The target is a DUF2249 domain-containing protein from Actinomycetes, possibly just one domain of it. Its site combines helical residues (H36, L61, P62, L64, A65, R68, R82, E83), a strand (I77, G78, Y79) and a loop (H58, D59).

Target sequence: MPHDLPLTEPGTHGCGCHDTGLPTLDARVIPGAIRHGAILGALSQVRPGAGMILVAPHDPLPLLAQVRETFGEGVEIGYVDREADLAAGDGVRVTLTKTHP

The binder was a nanobody of 119 residues, numbered here sequentially rather than by an antibody scheme.

Starting sequence: QVQLAETGGGLVQPGGARTLSCAASESITDFHVMGWYRQAPGKPRELVAEIILGRMTEYGDSLKGRFTISRDNAANTVNLQMNNLAPEDTALYYCNAVWATDDGPTHYWGQGTQVTVSS

Predicted structure:
């Protein structure tokens, strides 16, 4: 299966509303042995002022600690809705935003 | 091993304020999450406030705005400032710390400190 990063909001026929979203990386389909490296690698390519959404199979606290160690204040970490995602058990959505220098 | 010690409980008049403190036997930066839970008689334990990765804060739905969680790195404590206290805030307040691996979280709990709000 290809492991390309999909765009999360492909163009749709509609009202002409501007609808820009962050690209999403679905880590649930990445083998565990390479998951952290793949995520950190993807994040390293995100431009300053831009961001991405990570979908993790579980609350990714160890990975997020690694992001903080690697990027410090250069990446802002957030959750879309941590309590809801944990309760649903169908992936935890995390926002990772590159800050401006 | 990991020990959490809560202080600051006691009797408070309605409308009053109080600061709870949690001292940890380890550096508070060693944990992924630190926070406060509470349990009133006959009710389940509920989240009050937590700090995730030393930065992100979450609050129980009814408590945001009245309660503020913070870290004091010099004292190695996690503190809960409680304002405008009401009788429904009467509970045993527990400090919680979380260390997580890819296999899941481990929770550590203090013994709790009682806060009683009386008329």
């Amino acid at each position: 299966m290809p492991h390309d990063l999909p765009l999360t909001e492909p163009g749709t026929h509609g009202c002409g509303c501007h609808d820009t979203g962050l690209p999403t990386l679905d880590a649930r389909v990445i083998p565990g042995a390479i998951r952290h490296g793949a995520i950190l690698g993807a994040l390293s390519q995100v431009r300053p002022g831009a961001g991405m959404i990570l979908v993790a199979p579980h609350d990714p606290l160890p990975l997020l600690a690694q992001v903080r160690e690697t990027f410090g204040e250069g990446v802002e970490i957030g959750y879309v809705d941590r309590e809801a995602d944990l309760a649903a058990g169908d992936g935890v959505r995390v926002t990772l935003t590159k800050t401006h220098p | 091993q990991v020990q959490l010690a809560e202080t600051g409980g006691g009797l408070v008049q309605p409308g009053g304020a109080r600061t709870l403190s949690c001292a940890a036997s380890e550096s508070i930066t060693d944990f992924h999450v630190m926070g406060w839970y509470r349990q009133a008689p006959g009710k389940p334990r509920e989240l009050v406030a937590e700090i995730i990765l030393g930065r992100m804060t979450e609050y129980g739905d009814s408590l945001k705005g009245r309660f503020t969680i913070s870290r004091d790195n010099a004292a190695n404590t996690v503190n809960l400032q409680m304002n405008n206290l009401a009788p429904e805030d009467t509970a045993l307040y527990y400090c919680n710390a979380v260390w997580a691996t890819d296999d899941g979280p481990t929770h550590y709990w203090g013994q709790g400190t009682q806060v009683t709000v009386s008329s």

Nothing was measured in a lab: all structures were predicted, and every effect was judged by computation. Each variant was compared with its parent, the best design up to that point.

## Variant 1: T101I

T101I in CDR3 reduced predicted binding. The binder's threonine had only grazed target P62, and with isoleucine the complex could not be modelled reliably. Such a marginal contact does little to explain the loss.

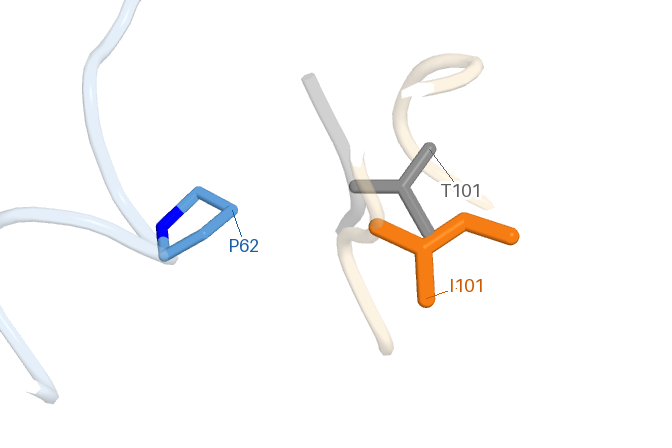
T101I beside target P62, with the old side chain in gray, the new one in orange and target residues in blue. Only one of the repeated predictions is pictured each time, with dashes for its possible hydrogen bonds; some don't hold up in repeat predictions, and the text doesn't count them.

## Variant 2: E50D, I52Y, L53A

With E50D, I52Y and L53A in CDR2, predicted affinity decreased sharply. In the parent, E50 formed a salt bridge with target R82, I52 lay against target Y79 and R82, and L53 covered target L64 and A65. No dependable binding mode emerged for the variant. A shorter acid, a bulky ring and a trimmed hydrophobe could each have spoiled the fit.

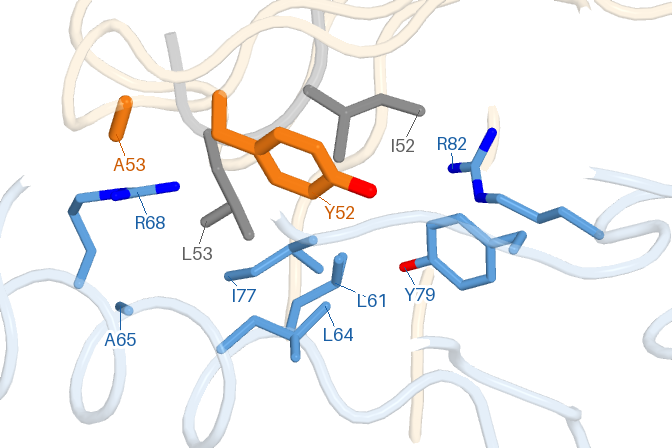
I52Y and L53A, with target residues including L64, A65, Y79 and R82.

## Variant 3: I52G

I52G alone scored far below the parent, leaving the nanobody's placement uncertain. Glycine removed the side chain that had rested on target Y79 and R82. It probably left a gap there, and may also have made CDR2 more flexible.

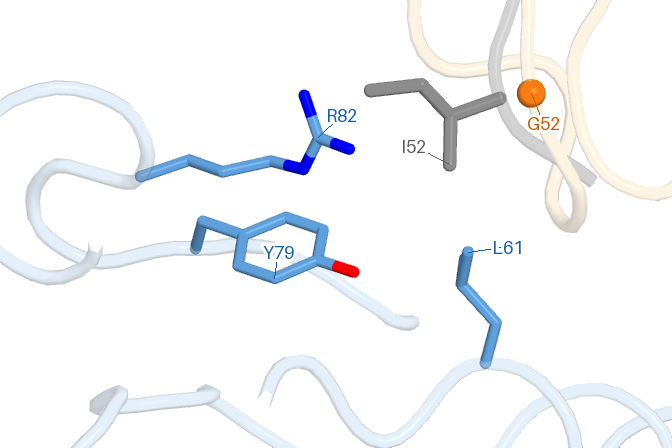
I52G overlaid on the parent's pose, near target L61, Y79 and R82.

## Variant 4: H32F, E50Q, T101W

Combining H32F, E50Q and T101W greatly reduced predicted binding. Binder H32 had touched target L61, E50 had paired with target R82, and T101 had brushed target P62. The new contacts could not be established. Glutamine cannot form a salt bridge and the larger rings may have crowded the surface, but these effects were not separated.

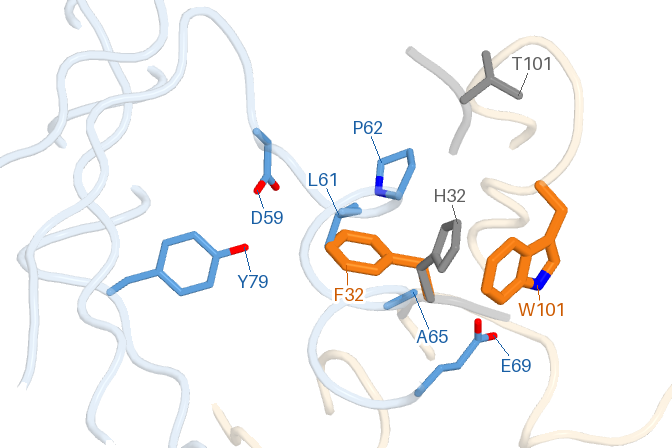
H32F and T101W overlaid on the parent's pose, with target residues including L61 and P62.

## Variant 5: V33F, T101N

Predicted affinity fell steeply with V33F and T101N, and no trustworthy complex was obtained. The binder's small V33 had sat against target L61, where a phenyl ring may not fit. The change at 101, next to target P62, could also have contributed.

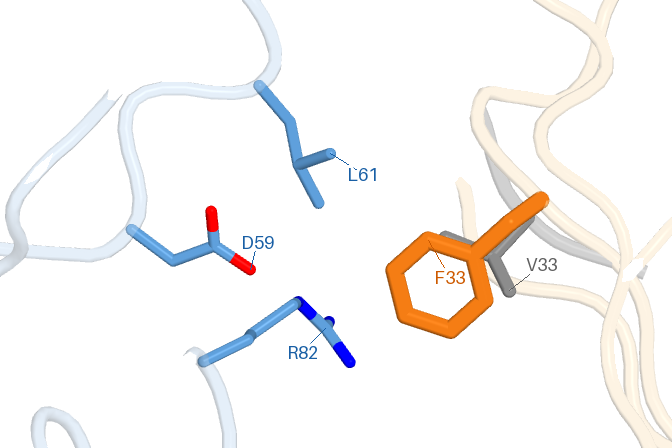
V33F overlaid on the parent's pose, near target D59, L61 and R82.

## Variant 6: H32M, V33F, I52F

The combination of H32M, V33F and I52F scored far below the parent. Binder H32 and V33 had shared target L61, while I52 met target Y79 and R82. All the replacements were hydrophobic, yet the docking became ambiguous, suggesting that shape mattered as well as greasiness.

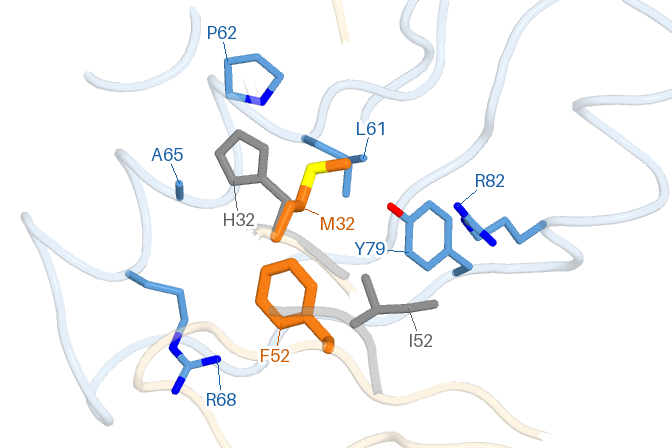
H32M and I52F overlaid on the parent's pose, with target residues including L61, Y79 and R82.

## Variant 7: L53I, R55P

L53I with R55P brought a large decrease in predicted affinity. Binder L53 had covered target L64 and A65, and R55 had formed a salt bridge with target E73 while lying near target R68, another positive charge. The variant had no well-defined binding position. Isoleucine branches closer to the backbone than leucine and proline restricts the backbone, so either could have distorted CDR2.

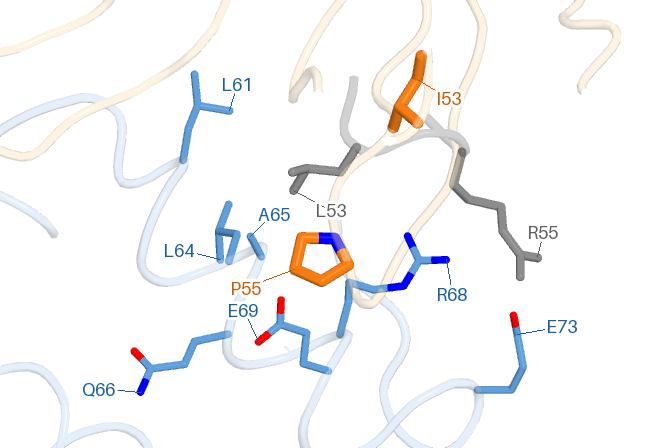
L53I and R55P overlaid on the parent's pose, with target residues including L64, A65, R68 and E73.

## Variant 8: H32I, L53M

Predicted binding was much reduced by H32I and L53M. The original residues had lain against the target's hydrophobic patch, H32 on L61 and L53 on L64 and A65. Both replacements suit such a surface in principle, but the modelled complex was too uncertain to show what went amiss.

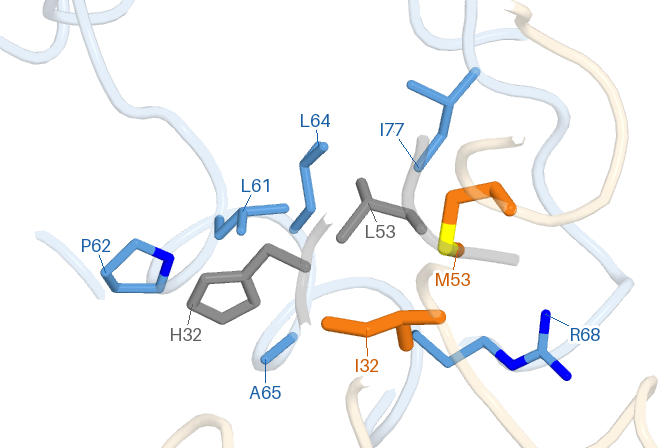
L53M and H32I, with target residues including L61, L64 and A65.

## Variant 9: E50R, R55N, A100E

Together, E50R, R55N and A100E scored far below the parent and gave no credible docking. E50R put a positive charge where the binder had paired with target R82, and R55N removed the charge near target E73 and R68. A100E placed an acid where alanine had nestled against target L61 and P62. Repulsion at 50 and a buried charge at 100 are both plausible causes.

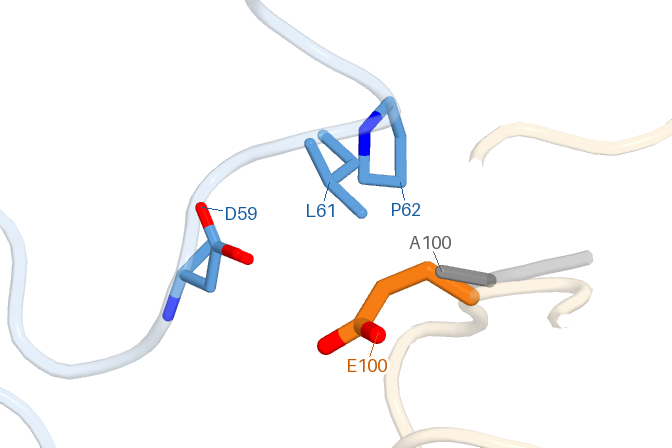
A100E beside target D59, L61 and P62.

## Variant 10: R55E

R55E increased predicted affinity. The binder's arginine had bridged to target E73, but at the price of sitting close to target R68. Glutamate gave up E73 and formed a salt bridge with R68 instead. Turning a repulsion into an attraction probably explains the gain, and this variant became the parent.

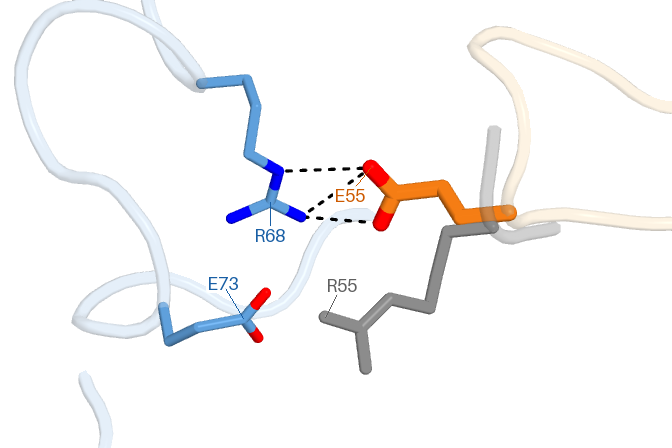
R55E with target R68 and E73.

## Variant 11: T29F, M56L, G104A

Predicted binding improved with T29F, M56L and G104A. Binder positions 29 and 104 made no lasting contact with the target before or after. At 56, methionine had lain along target I77, G78 and Y79, whereas leucine kept I77 and Y79 only. The less flexible leucine may suit this strand, or the other mutations may have steadied their loops, but the contacts do not settle it. All three were carried forward.

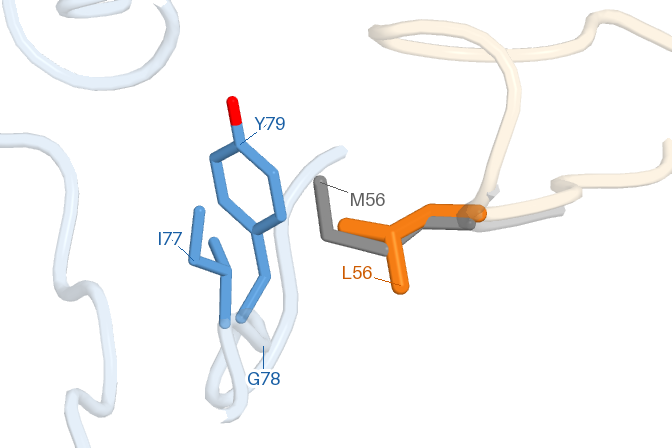
M56L against target I77, G78 and Y79.

## Variant 12: E50K, L53W, L56V

E50K, L53W and L56V cut predicted affinity severely, and the binding mode was left unresolved. Lysine reversed the charge that had paired with target R82. Tryptophan added bulk where L53 now touched target L61, L64 and A65, and valine shortened the side chain reaching target I77 and Y79. Any of these could have been responsible.

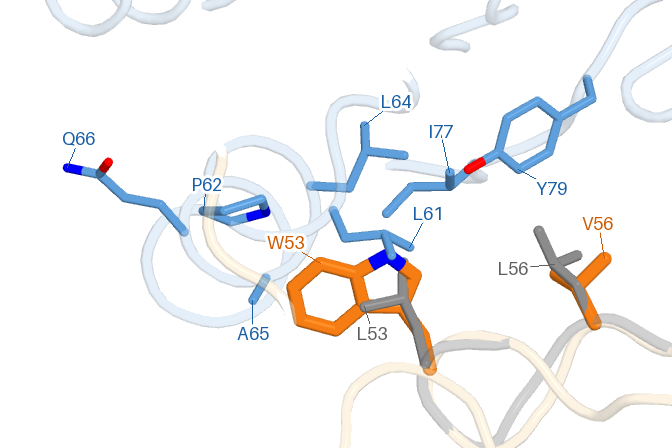
L53W and L56V overlaid on the parent's pose, with target residues including L61, L64, A65, I77 and Y79.

## Variant 13: I52P, L56Y

The variant carrying I52P and L56Y scored far below its parent. Binder I52 and L56 had flanked target Y79, with I52 also meeting target R82 and L56 meeting target I77. No reliable arrangement was found afterwards. Proline may have bent CDR2, or tyrosine may have been too large against the strand.

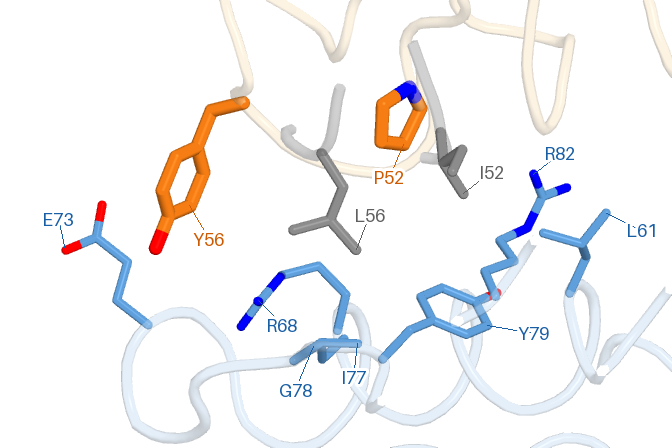
L56Y and I52P overlaid on the parent's pose, with target residues including I77, Y79 and R82.

## Variant 14: H32M, I52T, D102M

A large drop in predicted binding followed H32M, I52T and D102M, with no convincing placement on the target. Binder D102 had hydrogen-bonded to target H36, a role methionine fills poorly. Threonine put a smaller, polar group by target Y79 and R82, and the histidine on target L61 was replaced too, so no single cause could be identified.

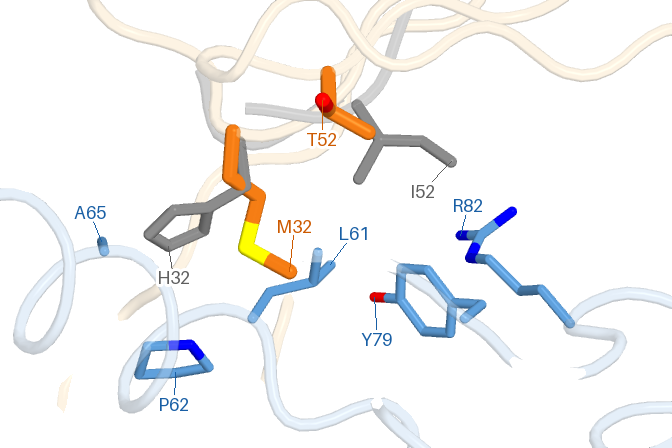
H32M and I52T overlaid on the parent's pose, with target residues including L61, Y79 and R82.

## Variant 15: E55R, L56M

E55R and L56M, which restored the starting residues, decreased predicted affinity greatly. Methionine touched target I77 and Y79 just as leucine had. Arginine regained target E73 but exchanged the salt bridge with target R68 for a nearby like charge. Given the effect of R55E alone, position 55 was the likelier cause, though 56 may have contributed.

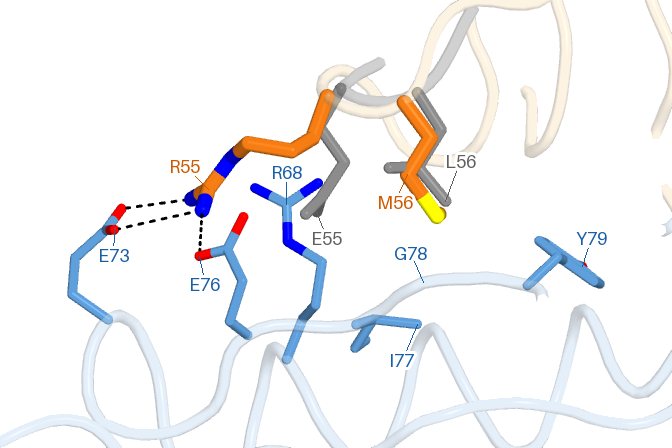
L56M and E55R, with target residues including R68, E73, I77 and Y79.

## Variant 16: D30N, P105E

D30N plus P105E scored above the parent. Binder position 30 had no consistent target contact with either residue. P105 had none either, and its glutamate replacement came close to target D59, which would ordinarily be unfavorable. The contacts therefore do not explain the gain, although removing a proline could have let CDR3 settle differently. Both mutations were kept.

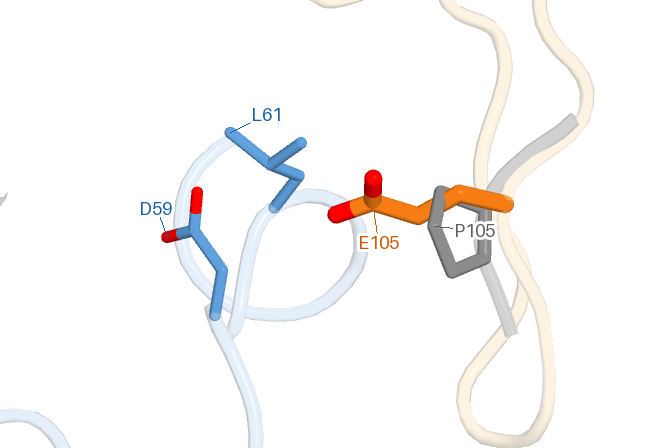
P105E near target D59 and L61.

## Variant 17: I52V

I52V greatly reduced predicted binding. In this parent, the binder's isoleucine rested on target R82, while valine touched both R82 and Y79, so the contacts offer no explanation. Along with I52G, the result suggests that this position needed isoleucine's full size, perhaps to support the shape of CDR2.

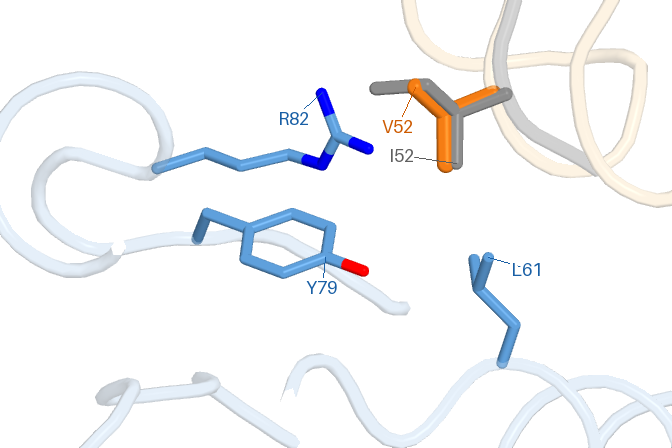
I52V with target L61, Y79 and R82.

## The resulting design

The best design overall was variant 16, carrying T29F, D30N, R55E, M56L, G104A and P105E. Its predicted binding was far better than that of the starting nanobody, and its interface was modelled with confidence.

Final sequence: QVQLAETGGGLVQPGGARTLSCAASESIFNFHVMGWYRQAPGKPRELVAEIILGELTEYGDSLKGRFTISRDNAANTVNLQMNNLAPEDTALYYCNAVWATDDAETHYWGQGTQVTVSS

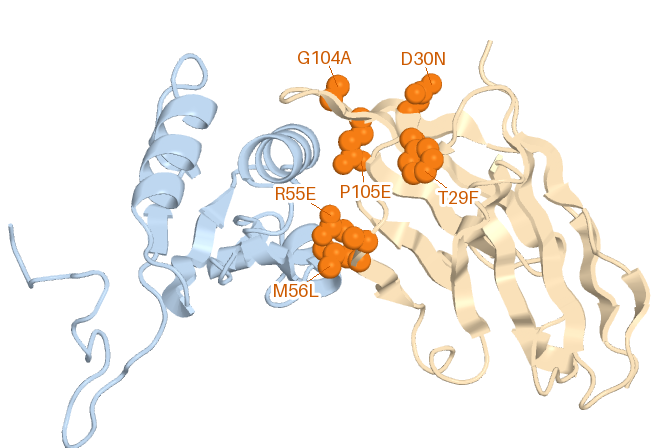
The whole final complex, with the target in pale blue, the binder in pale orange and side chains that differ from the start as orange spheres.

## What this target wants from a binder

The predictions favor acids facing the target's arginines: binder E50 opposite R82, and E55 opposite R68. The evidence is clearest at 55, where a single mutation helped. Every replacement of E50 fared badly, but always alongside other mutations.

They also favor closely fitted, modestly sized side chains on the hydrophobic surface. Binder H32, V33, L53 and A100 surrounded target L61, with L53 extending to L64 and A65, and A100 to P62. Binder L56 covered target I77 and Y79. Binder I52, which joined E58 against target R82, was best left as isoleucine, since even valine was costly. At the edge, binder D102 hydrogen-bonded to target H36.

The predictions argue against positive charges at 50 or 55, smaller residues at 52, and isoleucine at 101. Aromatics at 32, 33, 52, 53 or 56 and prolines in CDR2 also look risky, though they were tested only in combinations. Like charges were not always prohibitive: the final design had binder E105 near target D59 and binder D61 near target E83, but neither pairing was shown to help.